How can an antibody grip a surface where oily side chains lie among charged and polar ones? Covering nonpolar groups is generally favorable, but polar groups pay for losing water unless they find new partners. This site on bacterial small ribosomal subunit protein bS18 presents both kinds, spread over helices and loops.

Target sequence: MPVKSHSNVQTKQCYFCTANTKQIDYKDSEILRNFLNPQSKILPKRRTGLCATHQRMLSRSVKRARVMGFVPFTTR

Starting antibody Fv: VH: QITLKESGPTLVKPTQTLTLTCTVSGFSATSRGVNWIRQPPGKALEWLGVIYSHGIKFYNAAFMSRLTITKDNSKNQVVLTMNNMDPVDTATYYCARIGGPYIGRALAYWGQGTLVTVSS VL: DIQMTQSPSSLSASVGDRVTITCKASQDISGFLAWYQQKPGKAPKLLIYDRKKRLTGVPDRFSGSGYGTDFTFTISSLQPEDIATYFCQQAGPIPLTFGQGTKLEIK

This is the structural model for those sequences.
């Protein structure tokens, strides 16, 4: 049976693994915002497509970026 | 001064691979994404994908099976490759960049665009 | 993906008229909405970002409002040089998505 289309979701490797990323830069707001919804909440792992390791790094980087003023805190 | 310019073939045949180059200047943003967008004649713009420094890239899922975006930092160029072109892929192709980190993904800087026709 | 629906698809108005174009997002995009002007054969020109902020050099007759899903673009007093297609863009999550456009003509 054919599986349902994945046209709205990337099904490949973790974006950071593909780039061989060792550390996620919390100052890089443009890249971090790719993993936030419009309310600046961190997307769940299933939506980000990240591996568990990079998802944890992302979460730490976003939280630090909020404190340092590089991305907004969550909004309604 | 920030500029982007698309170059590449204007005519490809069905099933062929399209390769377009975006040459950028005026920014050395290792974290500034270069976006590819296309516009079929008389239709809405379609976002294709974005590439950042260090090889981080995102594709529109609708195109990701035949789309590759790469970067040549030595030439300050970004390359779009789209396999298996079809007449419905006829469009003006643009590269573009956001205005700054605080304006979301509003695209303030656009290339002039290049019309790619896919026809026998 | 977030669908952007514009209304109307075309519009004819006289010089000096107030023109209003609406854009509806299929999901809440907070204030991440941009408006563009596009003239035939040209690249889009960003006019308004963050739903209501004009880019430097954009005349104050252009304005935007709204929040969440419903957004409005207004030209307070239409000028002859404003003949163009106008479209919205959700400027939040990827994939970026665009309205189909509103073709504006002068009577």

HC and LC mark residues of the antibody's heavy and light chains, numbered sequentially along each; all other residues belong to the target. Every structure and effect described here is a model's prediction, untested by experiment.

## Round 1

What happens with arginine in place of HC Ser53, tyrosine in place of LC Phe32 and glycine in place of LC Pro93?

The modelled interaction gets stronger, and this variant becomes the parent sequence, the best so far and the basis for comparison. In CDR-H2, HC Arg53 forms a salt bridge with Asp28, where serine had no stable partner. LC Tyr32 rests against Pro38 as phenylalanine did, while LC Gly93 gives up proline's contact with that residue. The new charge pair is a plausible source of the gain, but the three changes cannot be separated.

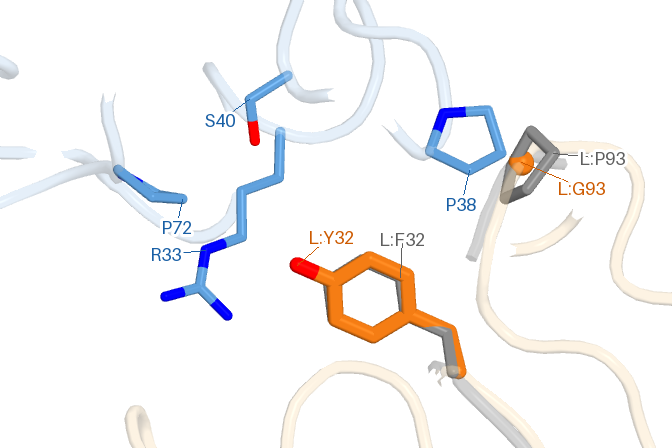
Tyrosine in place of LC Phe32 and glycine in place of LC Pro93 are shown near Arg33 and Pro38, with old side chains gray, new ones orange and target residues blue. In every panel, a dashed line is a polar contact in that particular model; the discussion ignores those that don't recur across predictions.

## Round 2

How does CDR-H2 respond to glutamine in place of HC Ile56, phenylalanine in place of HC Lys57 and asparagine in place of HC Phe58?

The variant is a poorer predicted binder and is set aside. In the parent sequence, HC Ile56 lies against Phe16, HC Phe58 meets Tyr15, Asn34 and Phe35, and HC Lys57 only grazes Tyr15. The variant cannot be placed reliably on the target, so its contacts are unknown. Two polar amides may suit this aromatic patch less than the hydrophobic side chains they replace.

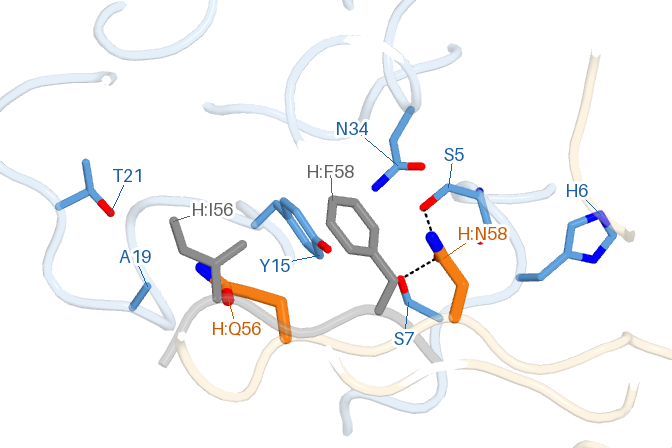
Asparagine in place of HC Phe58 and glutamine in place of HC Ile56, with target residues including Tyr15, Ala19 and Asn34.

## Round 3

What follows from threonine in place of HC Arg32, lysine in place of HC Arg105 and methionine in place of LC Tyr32?

Predicted affinity is about the same, so the parent sequence stays. Either residue at HC 32 only brushes Glu30. HC Lys105 keeps the hydrogen bond to the Arg33 backbone and leans on Asn34 instead of bonding to it, while LC Met32 still covers Pro38. The replacements appear to do much the same jobs.

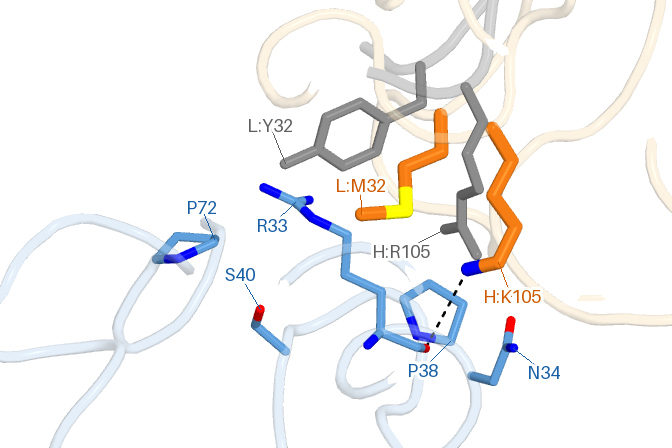
Lysine in place of HC Arg105 and methionine in place of LC Tyr32, near Arg33, Asn34 and Pro38.

## Round 4

What does asparagine in place of HC Arg105, in CDR-H3, do on its own?

The modelled interaction holds roughly steady, and the change is not kept. Arginine hydrogen-bonds to Asn34 and the Arg33 backbone, whereas the shorter asparagine hardly reaches Asn34. Those bonds seem to bring little net benefit, perhaps because water can satisfy the same groups.

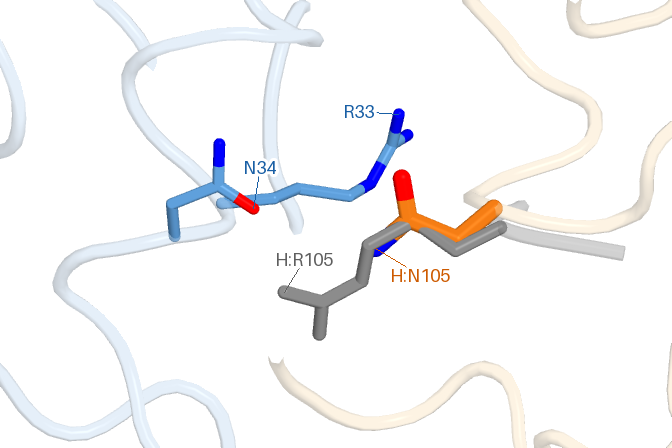
Asparagine in place of HC Arg105, beside Arg33 and Asn34.

## Round 5

In CDR-L1, what is the effect of phenylalanine in place of LC Ser30?

This change is expected to enhance affinity greatly, and it enters the parent sequence. Serine touched only Pro38, but the ring lies against Asn37, Pro38, Leu43 and Arg47. Proline, leucine and the hydrocarbon stretch of arginine all offer nonpolar surface, which probably explains why a broad aromatic group fits here.

The antibody also shifts on the target. HC Phe58 picks up Phe16 and Ile31 while leaving Asn34, and LC Asp28 loses its hydrogen bond to Gln39, so the effect reaches beyond the ring's neighbors.

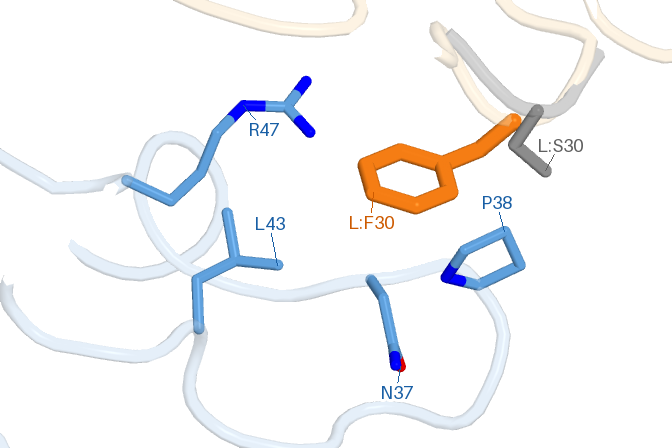
Phenylalanine in place of LC Ser30 among Asn37, Pro38, Leu43 and Arg47, with the old binder overlaid on the new pose.

## Round 6

How does glutamine in place of LC Phe30 compare?

The modelled interaction gets weaker, so phenylalanine stays. The binding orientation moves, and glutamine retains only Pro38 among the ring's partners. Like serine, it is polar and leaves Asn37, Leu43 and Arg47 unengaged, suggesting that length alone cannot substitute for a flat, nonpolar face.

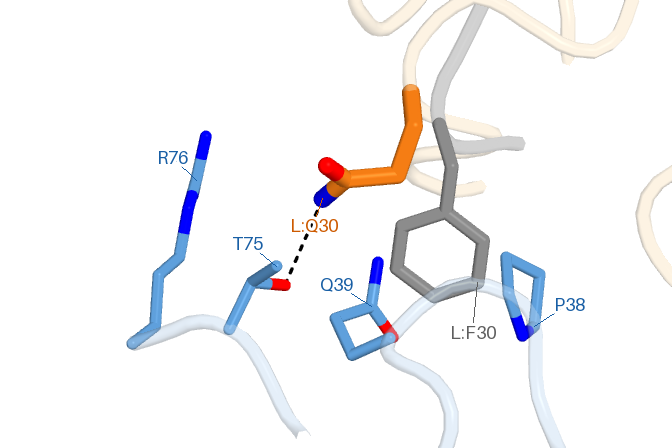
Glutamine in place of LC Phe30 near Pro38, Gln39, Thr75 and Arg76, with the old binder overlaid on the new pose.

## Round 7

What comes of threonine in place of HC Tyr52, tyrosine in place of HC Arg105 and leucine in place of LC Phe30?

The result is a far poorer predicted binder, and it is dropped. In the parent sequence, HC Tyr52 of CDR-H2 covers Glu30 and Ile31 and hydrogen-bonds to Asn34, HC Arg105 bonds to the Asn34 backbone, and LC Phe30 fills the patch around Pro38. No trustworthy arrangement emerges for the variant. Losing two well-seated rings is a likely cause, although no single change can be blamed.

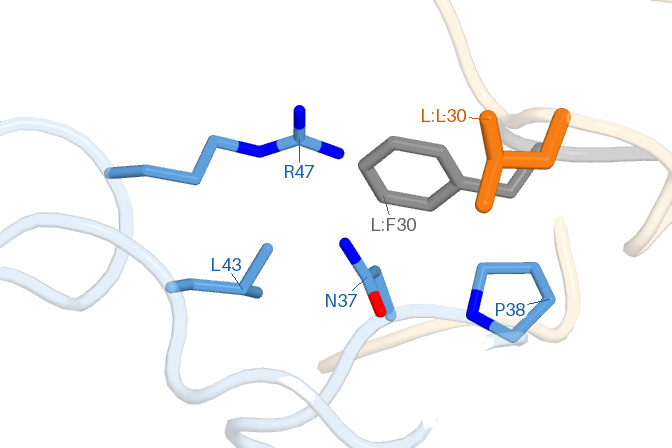
Leucine in place of LC Phe30 near Asn37, Pro38, Leu43 and Arg47, with the variant overlaid on the earlier pose.

## Round 8

How does the design fare with methionine in place of HC Phe58, glutamate in place of LC Gln27 and leucine in place of LC Ile94?

The modelled interface deteriorates sharply, and none of the changes is kept. HC Phe58 spanned Tyr15, Phe16, Ile31 and Phe35, whereas methionine reaches Gln13 and Tyr15. In CDR-L3, LC Ile94 sat against Tyr15, Asn34 and Phe35, with a backbone hydrogen bond to Tyr15; leucine finds no lasting contact. LC Glu27 gains salt bridges to Arg46 and Arg47, but these apparently cannot offset the lost packing.

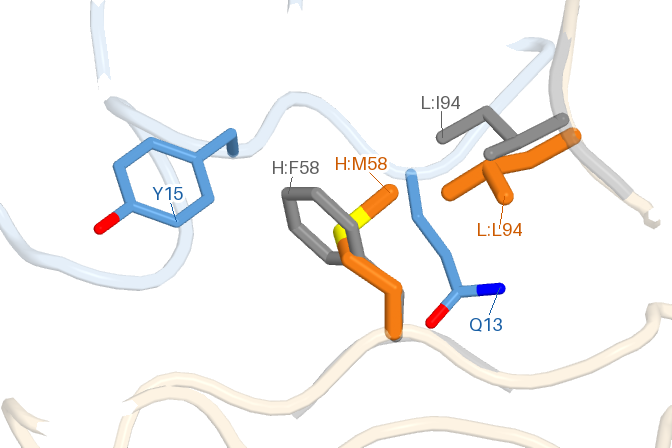
Methionine in place of HC Phe58 and leucine in place of LC Ile94 near Gln13 and Tyr15, with the old binder overlaid on the new pose.

## Round 9

What about glutamate in place of HC Phe58 together with tryptophan in place of HC Tyr59?

The pair is expected to reduce affinity greatly and is discarded. The variant's placement is too uncertain to assign contacts. Since HC Tyr59 only skimmed Tyr15, the likelier culprit is the exchange of the HC Phe58 ring for a carboxylate, which is costly to bury among hydrophobic residues.

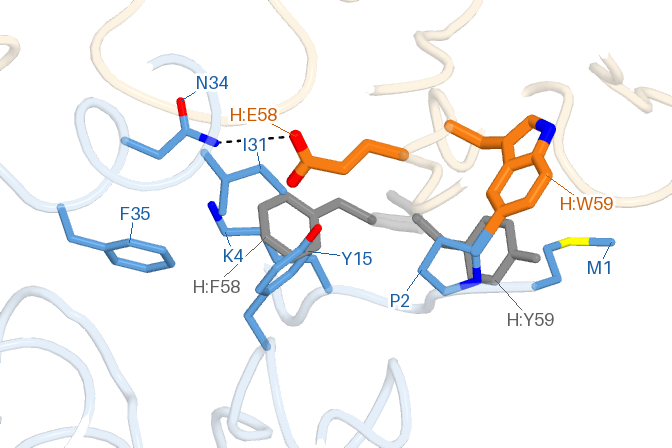
Glutamate in place of HC Phe58 and tryptophan in place of HC Tyr59, with target residues including Tyr15, Ile31 and Phe35.

## Round 10

What results from tyrosine in place of HC Gly33, in CDR-H1, and threonine in place of LC Ile94?

The modelled interaction gets much weaker, leaving the parent sequence as it was. HC Tyr33 keeps the backbone hydrogen bond to Glu30, adds a bond to Asp28 and presses against both. LC Thr94, however, merely brushes Lys12 and Tyr15, and the antibody repositions. Either the loss of isoleucine's fit against Tyr15 and Phe35 or displacement by the bulky tyrosine could be responsible.

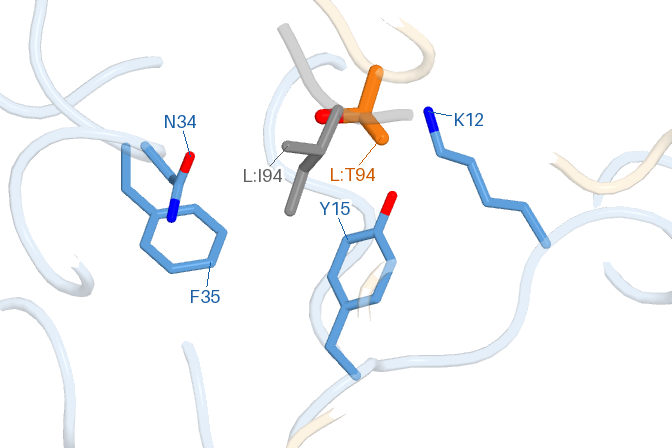
Threonine in place of LC Ile94, with Lys12, Tyr15, Asn34 and Phe35.

## Round 11

What happens with serine in place of HC Gly33, glycine in place of HC Tyr102 and serine in place of HC Gly104?

Predicted binding scarcely moves, and the parent sequence stands. HC Ser33 preserves the backbone bond to Glu30 and adds another hydrogen bond to it, without evident benefit. The two CDR-H3 positions have no consistent target partner before or after, which fits their apparent tolerance.

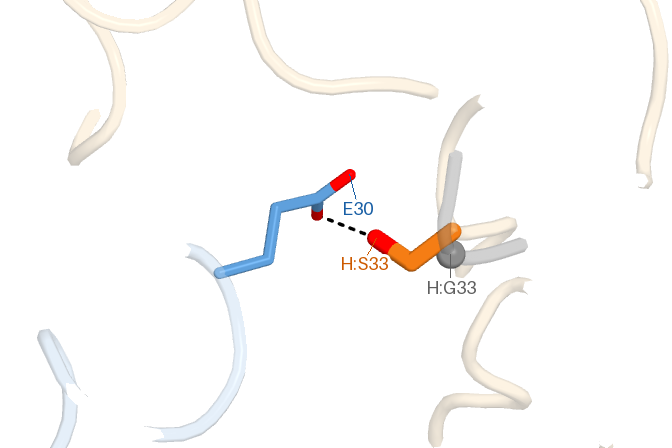
Serine in place of HC Gly33, beside Glu30.

## Round 12

How do methionine in place of HC Tyr59 and methionine in place of LC Tyr32 affect the complex?

The variant is a comparable predicted binder and is not adopted. HC 59 remains at the fringe of Tyr15, and LC 32 still rests on Pro38. As in round 3, a flexible nonpolar chain seems able to replace the ring at LC 32.

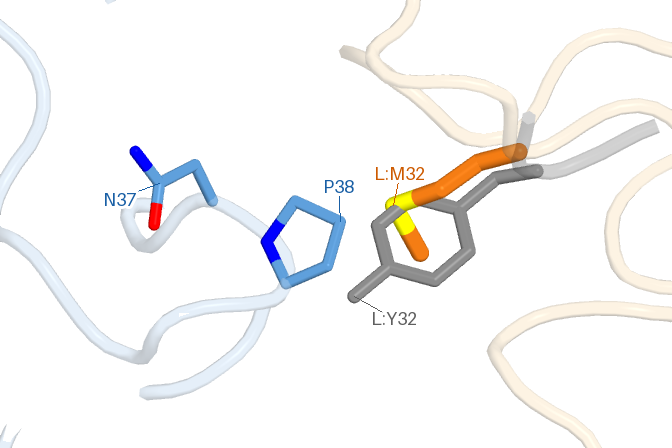
Methionine in place of LC Tyr32, next to Asn37 and Pro38.

## Round 13

What is the outcome of proline in place of HC Ile103, in CDR-H3, and glutamate in place of LC Pro95, in CDR-L3?

The modelled interface improves, and both changes are carried forward. Where LC Pro95 hardly met Tyr15, glutamate lies against it, hydrogen-bonds to it and forms a salt bridge with Lys12. HC Pro103 makes only a glancing contact with Arg33, where isoleucine had no stable partner. A carboxylate with suitable neighbors is the more visible explanation, though either change could also alter loop shape.

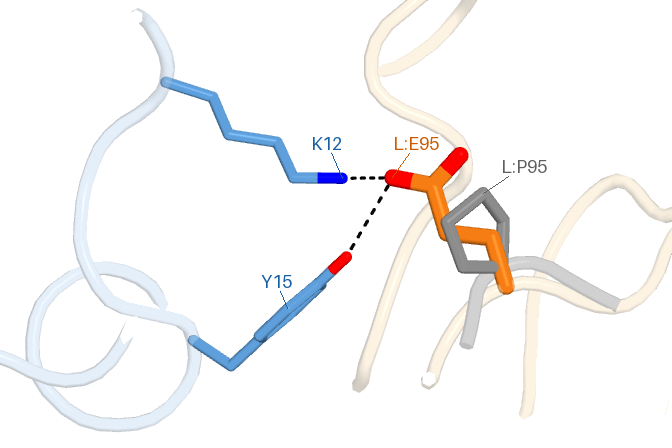
Glutamate in place of LC Pro95, with Lys12 and Tyr15.

## Round 14

What do serine in place of HC His54 and valine in place of LC Ile94 do together?

They make a better predicted binder, which becomes the parent sequence. In CDR-H2, histidine only approached Asp25 and Asp28, whereas serine hydrogen-bonds to Asp28. LC Val94 lets go of Asn34 but stays against Tyr15 and Phe35. Valine, like isoleucine, is both nonpolar and branched at the beta carbon; leucine and threonine each lack one of those traits. That may explain its fit, although the gain belongs to the pair.

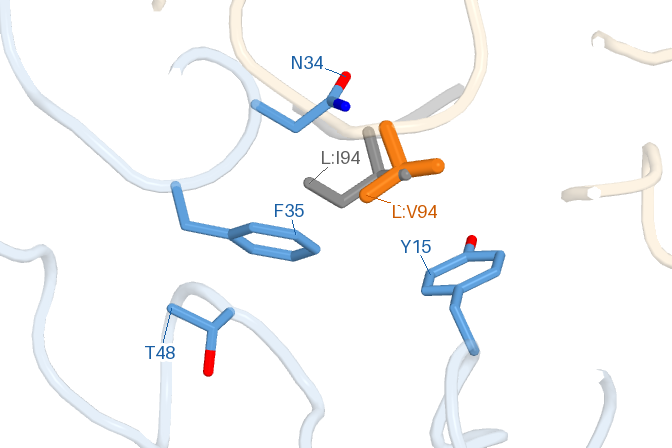
Valine in place of LC Ile94, with Tyr15, Asn34, Phe35 and Thr48.

## Round 15

In CDR-H3, what follows from leucine in place of HC Ile98?

Expected affinity is essentially unchanged, and isoleucine is retained. Both isomers sit against Glu30, so branching seems to matter little here. A salt bridge also appears between HC Arg32 and Glu30, with no clear net gain.

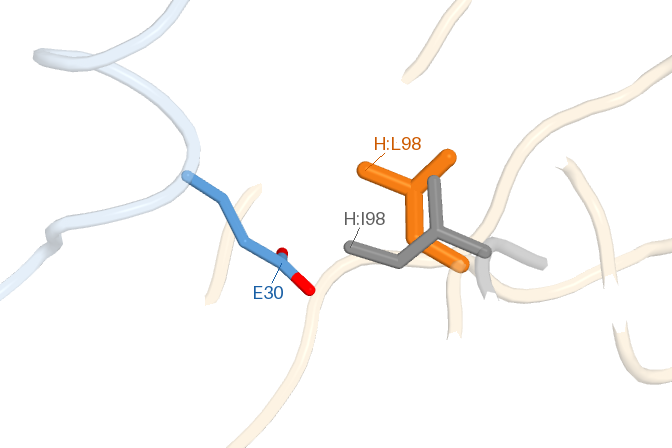
Leucine in place of HC Ile98, beside Glu30.

## Round 16

In CDR-L1, what follows from threonine in place of LC Ile29?

The modelled interface deteriorates, and the change is left out. Isoleucine only grazed Arg47 and threonine has no regular partner, so direct contacts explain little. Neighboring LC Phe30 loses touch with Asn37, hinting that isoleucine helps position the loop.

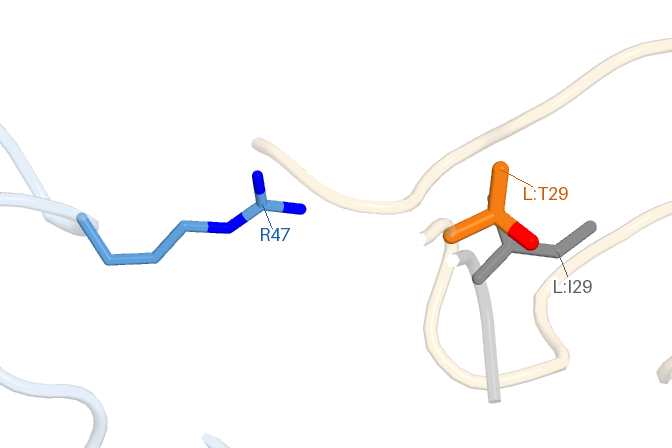
Threonine in place of LC Ile29, near Arg47.

## What the predictions favor

The best design overall is the one from round 14: VH: QITLKESGPTLVKPTQTLTLTCTVSGFSATSRGVNWIRQPPGKALEWLGVIYRSGIKFYNAAFMSRLTITKDNSKNQVVLTMNNMDPVDTATYYCARIGGPYPGRALAYWGQGTLVTVSS VL: DIQMTQSPSSLSASVGDRVTITCKASQDIFGYLAWYQQKPGKAPKLLIYDRKKRLTGVPDRFSGSGYGTDFTFTISSLQPEDIATYFCQQAGGVELTFGQGTKLEIK

It carries HC Arg53, Ser54 and Pro103 with LC Phe30, Tyr32, Gly93, Val94 and Glu95. It is a far better predicted binder than the starting antibody, and its interface is modelled with confidence.

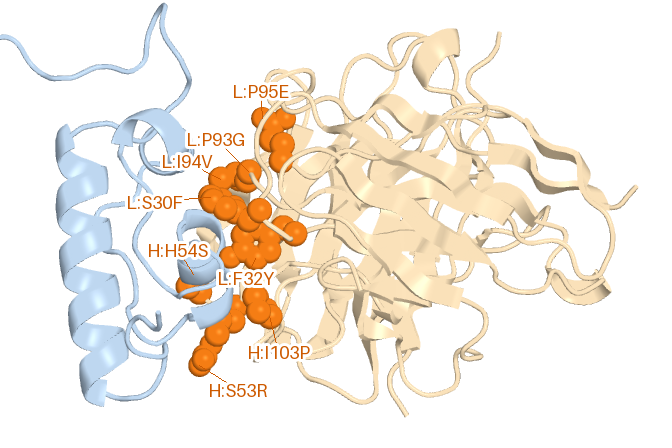
The whole final complex, with the target pale blue, the binder pale orange and side chains that differ from the start as orange spheres.

The predictions favor close packing on two target patches. One, around Pro38 and Leu43, takes an aromatic ring at LC 30, the only gain traced to a single change. The other, formed by Tyr15, Phe16, Ile31 and Phe35, is covered by HC Tyr52, HC Ile56, HC Phe58 and a nonpolar, beta-branched residue at LC 94. Around these, combined changes support polar partners: HC Arg53 and Ser54 for Asp28, and LC Glu95 for Tyr15.

HC 98, HC 105 and LC 32 tolerate some substitution. The predictions argue against polar replacements at LC 29 and LC 30, against removing the rings at HC 52 and HC 58, and against trading hydrophobic packing for extra salt bridges or hydrogen bonds.